# Fitting a helical minibinder to FlgN

This site on FlgN, a protein from Planctomycetota, posed a problem of mixed chemistry. Its long helical surface placed leucines, valines and isoleucines beside charged and polar groups, so a binder had to cover the greasy parts without stranding a charge away from water.

Target sequence: MSTQIDDALIELTCQLRNQYQELNEIVDQMLQESHFTVDQLSERIKGIKELESRLAPLRDDFRASNSVAPSVIRDPTDETIELVKNLLPKLAQLEKSTVEAANRLFPKIQESVRAVQMQRAYGSRSSSR

The 75-residue starting binder: FKNEKIVEKLKKEIAEKEEELKQAIEEGASGGKIRLLRLELHQLKLEKEMYQALFIKELIQYVKRVLRDVFILNA

Computed backbone of the complex, before any changes:
Amino acid sequence: MSTQIDDALIELTCQLRNQYQELNEIVDQMLQESHFTVDQLSERIKGIKELESRLAPLRDDFRASNSVAPSVIRDPTDETIELVKNLLPKLAQLEKSTVEAANRLFPKIQESVRAVQMQRAYGSRSSSR
Amino acid sequence: FKNEKIVEKLKKEIAEKEEELKQAIEEGASGGKIRLLRLELHQLKLEKEMYQALFIKELIQYVKRVLRDVFILNA
């Protein structure tokens, strides 16, 4: 009846759409200054990467056999494209705020290095270093 | 992901420093040593925060490349 390749392609295409929706939600929360850990973002991106890896050969086989994409594959793909379009400006904003946060941390790290050095100097003292 | 490995290494160093601090407190180490360990722990946590931000940037760059490929290739 249906082939396992066709069923797997349909299922993974829908799962990928769902993963991008979740990524959009995670990015939205990060932009609202949510204190979500980087682990949630990393886990979702790794899940997407894994799904794309599994999809690549199925997509290659499908294109090699014929050029016609049925709606059960096209519809979730179109939804994924729309989610990607909405995600790109959010990622640009998140990247900017992430760089700004890193730039603020660098002087704090330098201050912490001096604090450790000063604390050690009290123990070894009055050296004119 | 390069920065992911650095973050994981820092997590281990933080856990080790936290254990060192706990043992120093239990052994009644001097206030100076306790203060030094707390400062060193704070430094490690700041470094982890910075490399987490760099890891987030790395993840974003990966997604932007993948999204560009998907957007361009699907027509």

All structures and binding outcomes here came from computed models of the complex, and none was measured. Each mutant was made from the best design so far and compared with it. The changes lay in the binder's second helix unless noted.

## Mutant 1: E40D+E47A

E40D+E47A rendered the binder less sticky toward the target in the prediction. Binder Glu40 had rested on target Val116 and formed a salt bridge with Arg120, while the shorter aspartate held neither. Ala47 gave up only a glancing contact with target Ile109. The binder also shifted, so the lost bridge may not have been the cause.

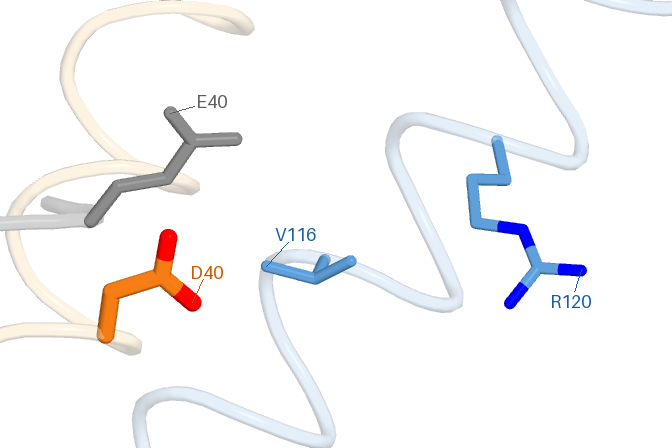
E40D near target Val116 and Arg120, with the old side chain gray, the new one orange and target residues blue. Here and below, any dashes link polar atoms that lie close in one sampled model; the description keeps to bonds found in a majority of the models.

## Mutant 2: L36R+L46N+I56W+I60L

With L36R+L46N+I56W+I60L, predicted binding was far looser than for the best design so far. The binder could not be placed reliably, leaving no new contacts to inspect. Its Ile56 and Ile60 had covered a patch including target Met30, Val38, Leu91 and Leu94. Tryptophan may have crowded it, but any of the four changes could have contributed.

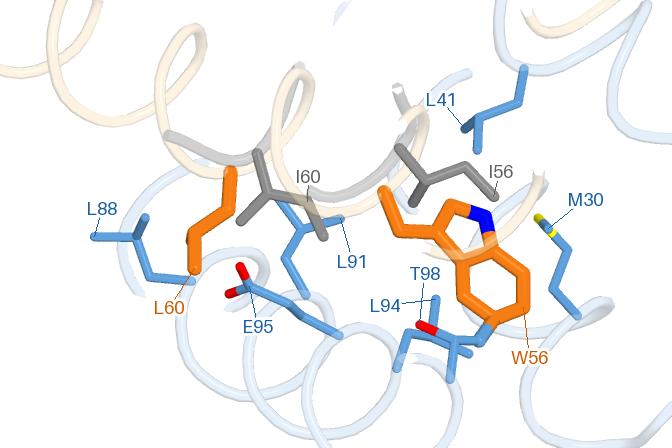
I56W+I60L among target Met30, Leu91, Leu94 and Thr98.

## Mutant 3: L36P+Q52E

L36P+Q52E, placed in the best design so far, shifted predicted binding unfavorably. Binder Pro36 kept leucine's contact with target Gln119 but lost Arg120, and binder Glu52 slipped almost off target Val38. Proline lacks the amide hydrogen a helix uses, which may explain why nearby binder Gly32 lost its backbone hydrogen bond to the target.

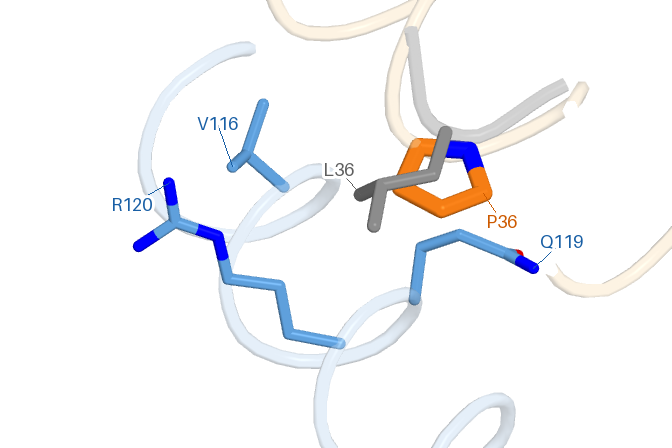
L36P beside target Val116, Gln119 and Arg120.

## Mutant 4: L46S+E49D+K57S+Y62H

The predicted affinity of L46S+E49D+K57S+Y62H sank below that of the best design so far. In a shifted pose, binder Ser57 and His62 made hydrogen bonds to target Glu95 and Glu52, respectively. However, the smaller side chains abandoned packing on target Val99, Ile109 and Ile45, and the polar gains apparently did not repay that.

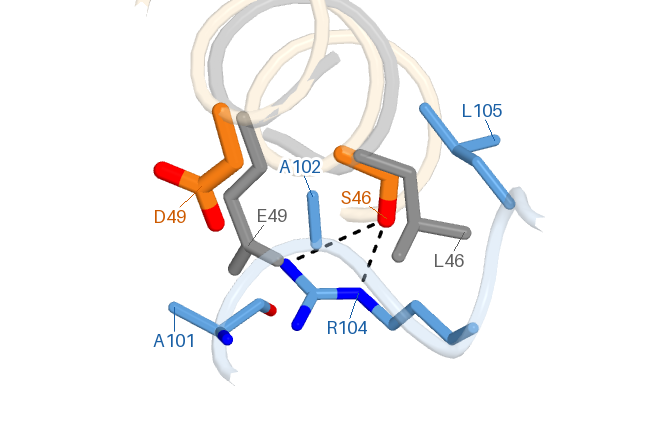
L46S+E49D near target Ala102 and Leu105, with the old binder overlaid on the new pose.

## Mutant 5: G32V+E40R+Q43M+L46M

For G32V+E40R+Q43M+L46M, computed affinity was similar to that of the best design so far. The binder moved, and its Arg40 lost the salt bridge to target Arg120. Binder Met46 spread across target Ala102, Leu105, Phe106 and Ile109, so flexible hydrophobic packing may have compensated.

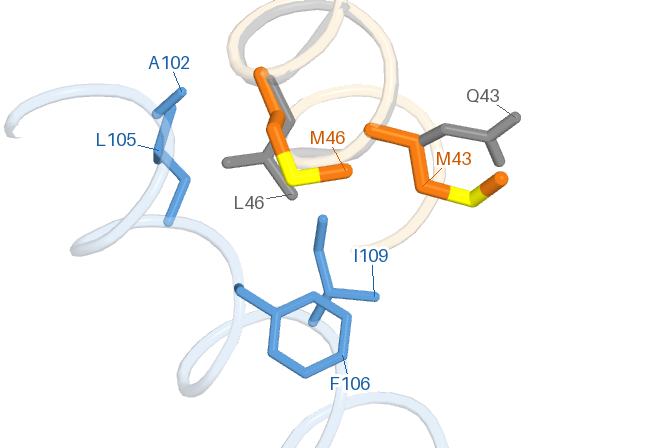
L46M+Q43M against target Leu105, Phe106 and Ile109, with the old binder overlaid on the new pose.

## Mutant 6: L46Y+M50V+K64F+L67W

L46Y+M50V+K64F+L67W weakened the binder's modelled grip. Binder Met50 had covered target Leu105, Phe106 and Ile109, whereas valine only brushed Ala102, although binder Tyr46 took over that patch. Binder Leu67 had fitted among target Tyr20, Val84, Leu87 and Leu88, of which tryptophan retained only Val84. Binder Phe64 gave up a salt bridge, and the shifted pose suggested that the added bulk fitted poorly.

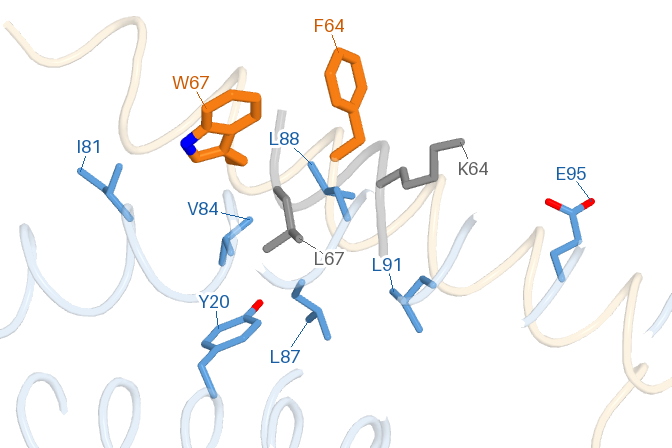
L67W+K64F near target Tyr20, Val84, Leu88 and Glu95.

## Mutant 7: L36K+Q52Y+A53E+F71R

L36K+Q52Y+A53E+F71R was predicted to bind more loosely than the best design so far. The binder adopted a different pose, with its Glu53 near target Glu95 and its Arg71 near target Lys85. Both pairings put like charges together, a plausible penalty, and binder Lys36 found no lasting partner.

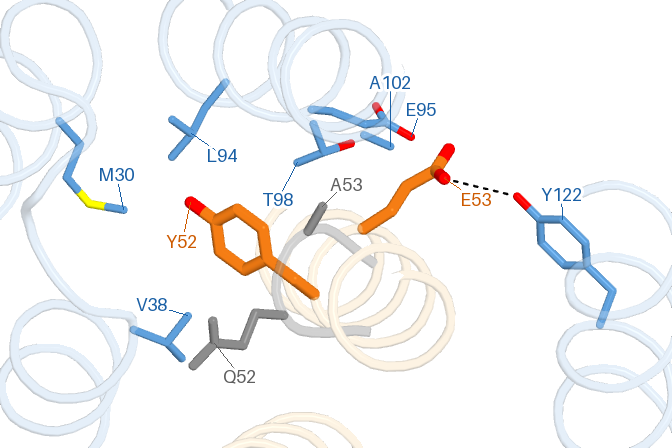
Q52Y+A53E near target Val38, Glu95, Thr98 and Ala102.

## Mutant 8: R35F+L39N+Q43N+Q61E

Introducing R35F+L39N+Q43N+Q61E moved computed binding in the unfavorable direction. Binder Arg35, Leu39 and Gln43 had lined the target helix from Ser112 to Gln119, and binder Gln61 had hydrogen-bonded to target Glu95. None of the replacements held a stable contact in the shifted pose, which probably accounted for the decline.

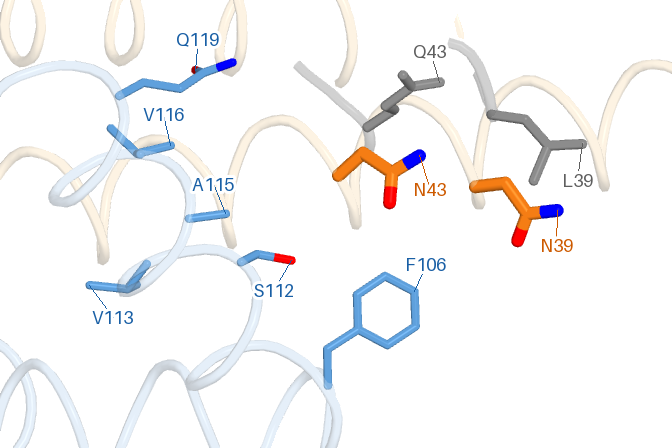
Q43N+L39N opposite target Ser112, Val113, Ala115 and Gln119.

## Mutant 9: Q43R+E49R+I56Q+V66L

The expected affinity of Q43R+E49R+I56Q+V66L stayed level with the best design so far. Binder Gln56 preserved isoleucine's packing and added a hydrogen bond to target Thr98, so a polar group seemed acceptable there. Binder Arg43 gained a backbone hydrogen bond with target Ser112, but binder Arg49 approached target Lys108, and repulsion may have offset the gains.

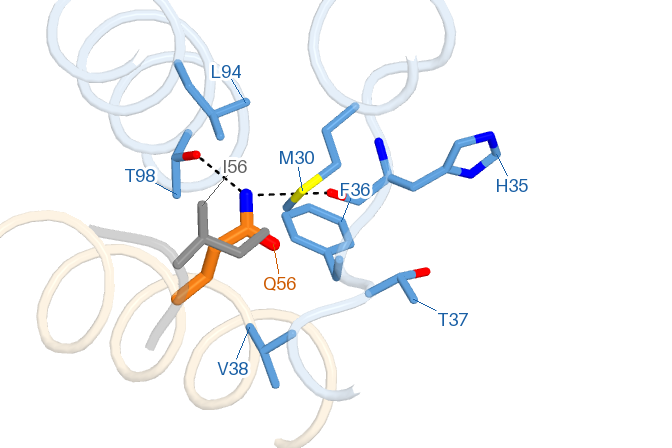
I56Q among target Met30, Val38 and Thr98.

## Mutant 10: E4D+Q52I

Predicted affinity for E4D+Q52I was much the same as before. In the binder's first helix, position 4 traded a salt bridge with target Lys46 for a hydrogen bond to Ser42. Binder Ile52 touched target Val38 and Thr98, but the pose slid and binder Leu36 lost its packing, apparently an even exchange.

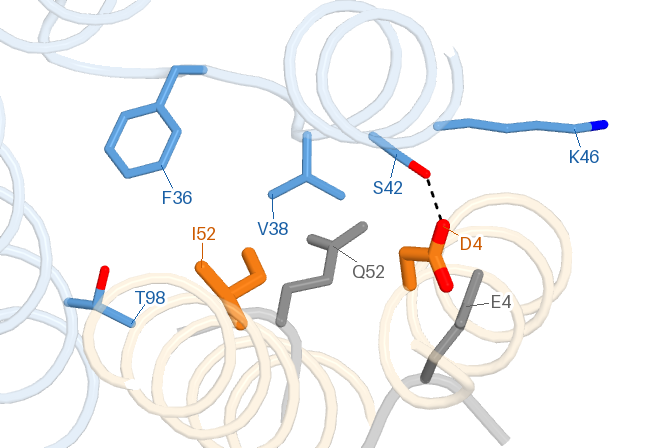
Q52I+E4D with target Val38, Ser42, Lys46 and Thr98.

## Mutant 11: Q61T+L67F

Q61T+L67F left the modelled binder no more or less sticky. Binder Thr61 dropped the hydrogen bond to target Glu95, suggesting that it was dispensable. Binder Phe67 kept target Val84 and Leu88 while losing Tyr20 and Leu87, so the larger ring bought no extra reach.

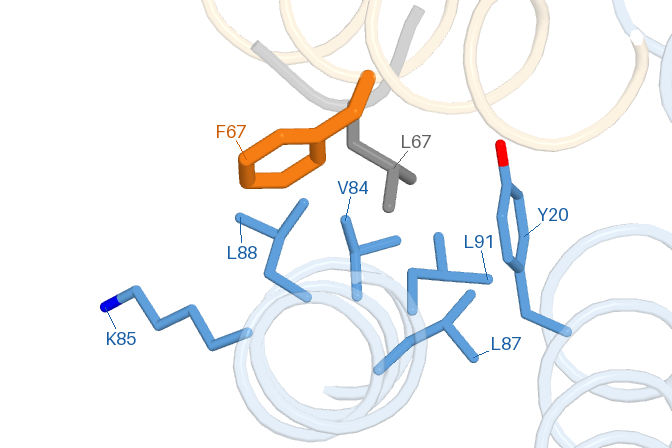
L67F near target Tyr20, Val84, Leu87 and Leu88.

## Mutant 12: M50Y+V70F

M50Y+V70F was predicted to bind more tightly than the best design so far, and both changes were carried forward. Binder Val70 had made no lasting contact, but phenylalanine reached target Leu16, Thr80, Ile81 and Val84. Binder Tyr50 kept methionine's partners and added target Ala102. The extra buried surface probably outweighed the loss of salt bridges from the binder's first helix, although neither ring was tested alone.

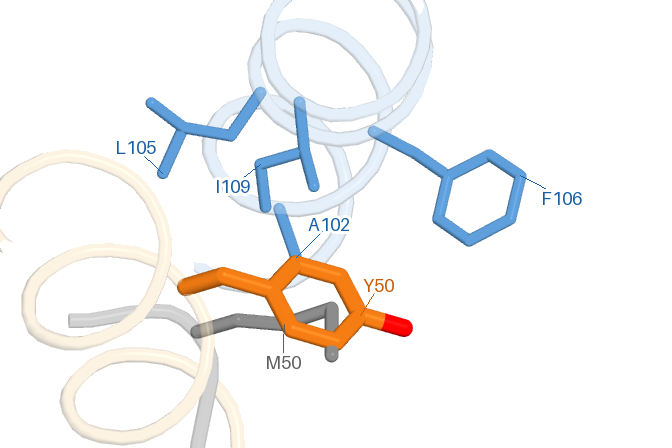
M50Y against target Ala102, Leu105, Phe106 and Ile109.

## Mutant 13: G32S+Q43L+A53L+I56K

G32S+Q43L+A53L+I56K, added to mutant 12, shifted predicted binding favorably and gave the new best design so far. Binder Ser32 added a hydrogen bond to target Gln119, and binder Leu43 offered a greasier surface to target Ser112, Val113 and Val116. Binder Leu53 extended beyond target Ala102 to Thr98 and Ala101. Binder Lys56 lay against target Val38, Leu94 and Thr98, presumably using its hydrocarbon stem. Credit belonged to the set as a whole.

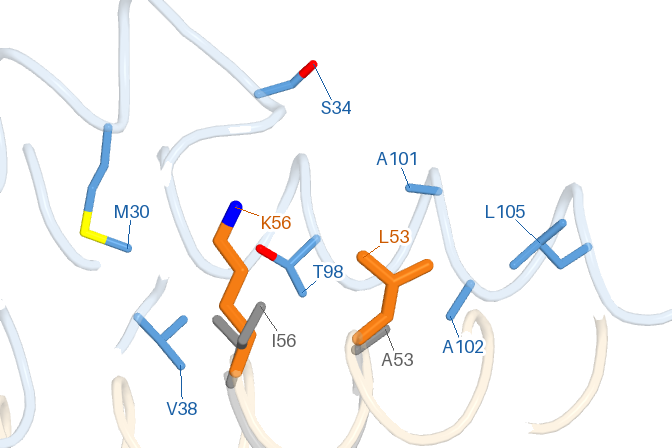
I56K+A53L near target Val38, Thr98, Ala101 and Ala102.

## Mutant 14: L36I+L54F+K64P+N74S

The computed affinity of L36I+L54F+K64P+N74S fell below that of mutant 13. Binder Ile36 lost target Arg120, binder Ser74 lost a hydrogen bond to target Arg59, and binder Phe54 settled on target Ala102. Proline at binder position 64 removed the salt bridge to target Glu95 and may have distorted the helix, since neighboring Val63 also lost packing.

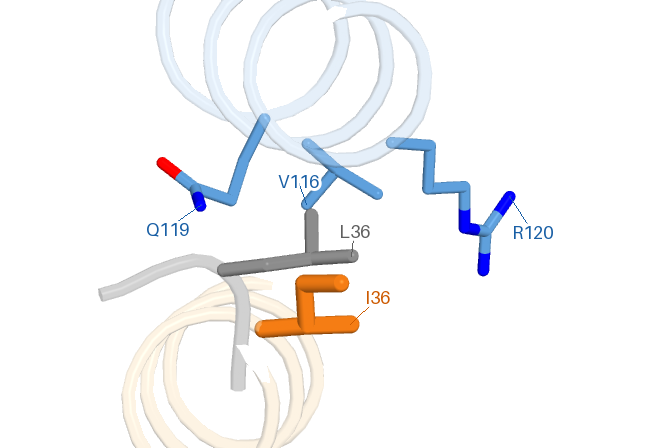
L36I beside target Val116, Gln119 and Arg120.

## Mutant 15: L43A+K64I

For L43A+K64I, predicted affinity was comparable to that of the best design so far. Binder Ala43 only grazed the target, and the contacts did not explain why that cost so little. Binder Ile64 stayed on target Leu91 without the salt bridge, making the loss of that bridge an unlikely sole explanation for mutants 6 and 14.

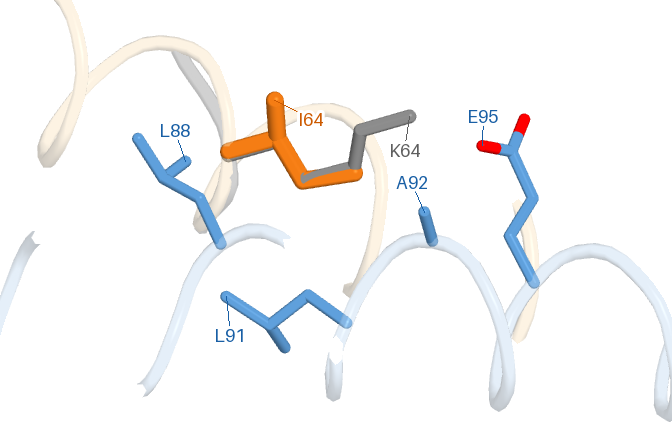
K64I near target Leu88, Leu91 and Glu95.

## Mutant 16: V66D+L67M

V66D+L67M made the binder less sticky in the model. Binder Met67 retained all of leucine's partners and added target Leu91. Binder Val66 had leaned on target Ile45 and Lys49, whereas aspartate hydrogen-bonded to target Tyr20 and sat near target Glu52. That pairing of acids was the likelier culprit, though it was not isolated.

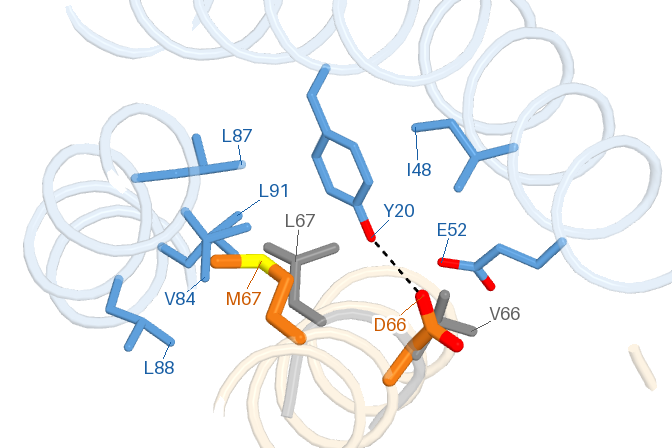
L67M+V66D among target Tyr20, Glu52, Leu87 and Leu91.

## Mutant 17: L36E+K56A

L36E+K56A was predicted to bind on par with the best design so far. Binder Glu36 maintained the packing on target Gln119 and Arg120. Binder Ala56 surrendered most of lysine's contacts, which suggested that the long side chain was not essential.

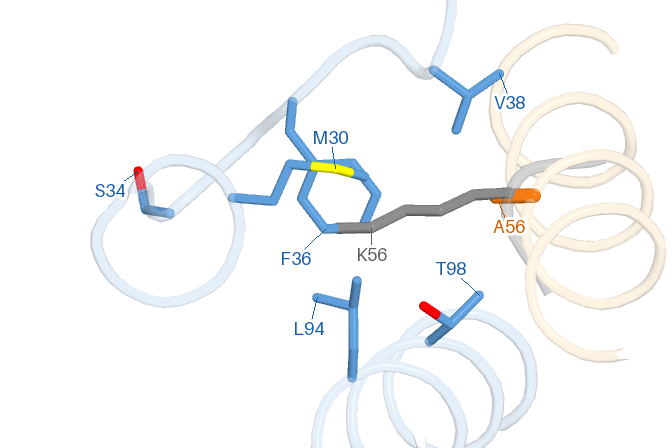
K56A near target Phe36, Val38, Leu94 and Thr98.

## Mutant 18: R35H+Q61N+K64N+F70Y

R35H+Q61N+K64N+F70Y left predicted binding where it was. Binder His35 stayed on target Gln119, while both asparagines gave up polar links to target Glu95. Binder Tyr70 still covered target Leu16, Thr80 and Ile81, exchanging Val84 for Tyr20, so either ring appeared to suit that patch.

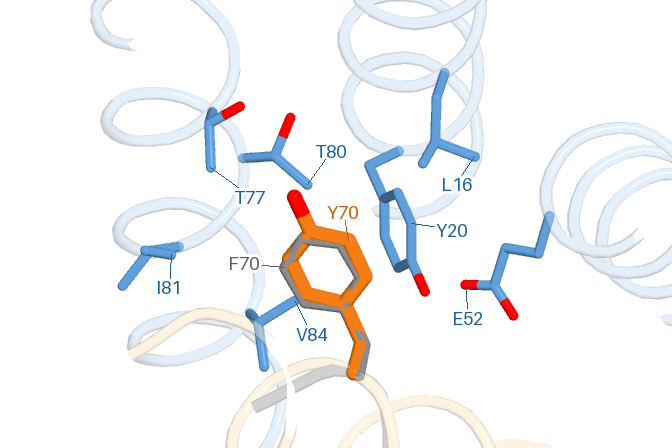
F70Y among target Leu16, Tyr20, Thr80, Ile81 and Val84.

## The final design and what this target wanted

Mutant 13 was the best overall. It carried G32S+Q43L+M50Y+A53L+I56K+V70F and was predicted to bind far better than the start, with a confidently modelled interface.

Final sequence: FKNEKIVEKLKKEIAEKEEELKQAIEEGASGSKIRLLRLELHLLKLEKEYYQLLFKKELIQYVKRVLRDFFILNA

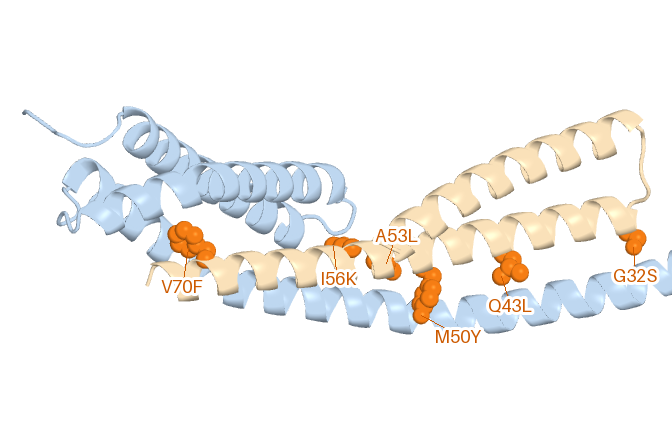
The final complex, with the target pale blue, the binder pale orange and side chains that differ from the start as orange spheres.

The predictions favored one long binder helix with an extended hydrophobic face. At its center, binder Leu59, Ile60, Val63 and Leu67 covered a surface including target Leu41, Ile45, Leu88 and Leu91. The gains came in sets that extended this face. One put aromatic rings at binder positions 50 and 70, facing the target's Phe106 and Ile81 patches. The other included leucines at binder positions 43 and 53 and a small hydrogen-bonding serine at 32.

Binder positions 43, 56, 61 and 64 accepted varied side chains, and polar links to target Glu95 appeared optional. The models disfavored sets that put proline in the binding helix, tryptophan at binder position 56 or 67, or short polar residues in place of binder Leu39 or Leu46. They also disfavored sets that brought like charges together, as with acids at binder position 53 or 66 and arginine at 71.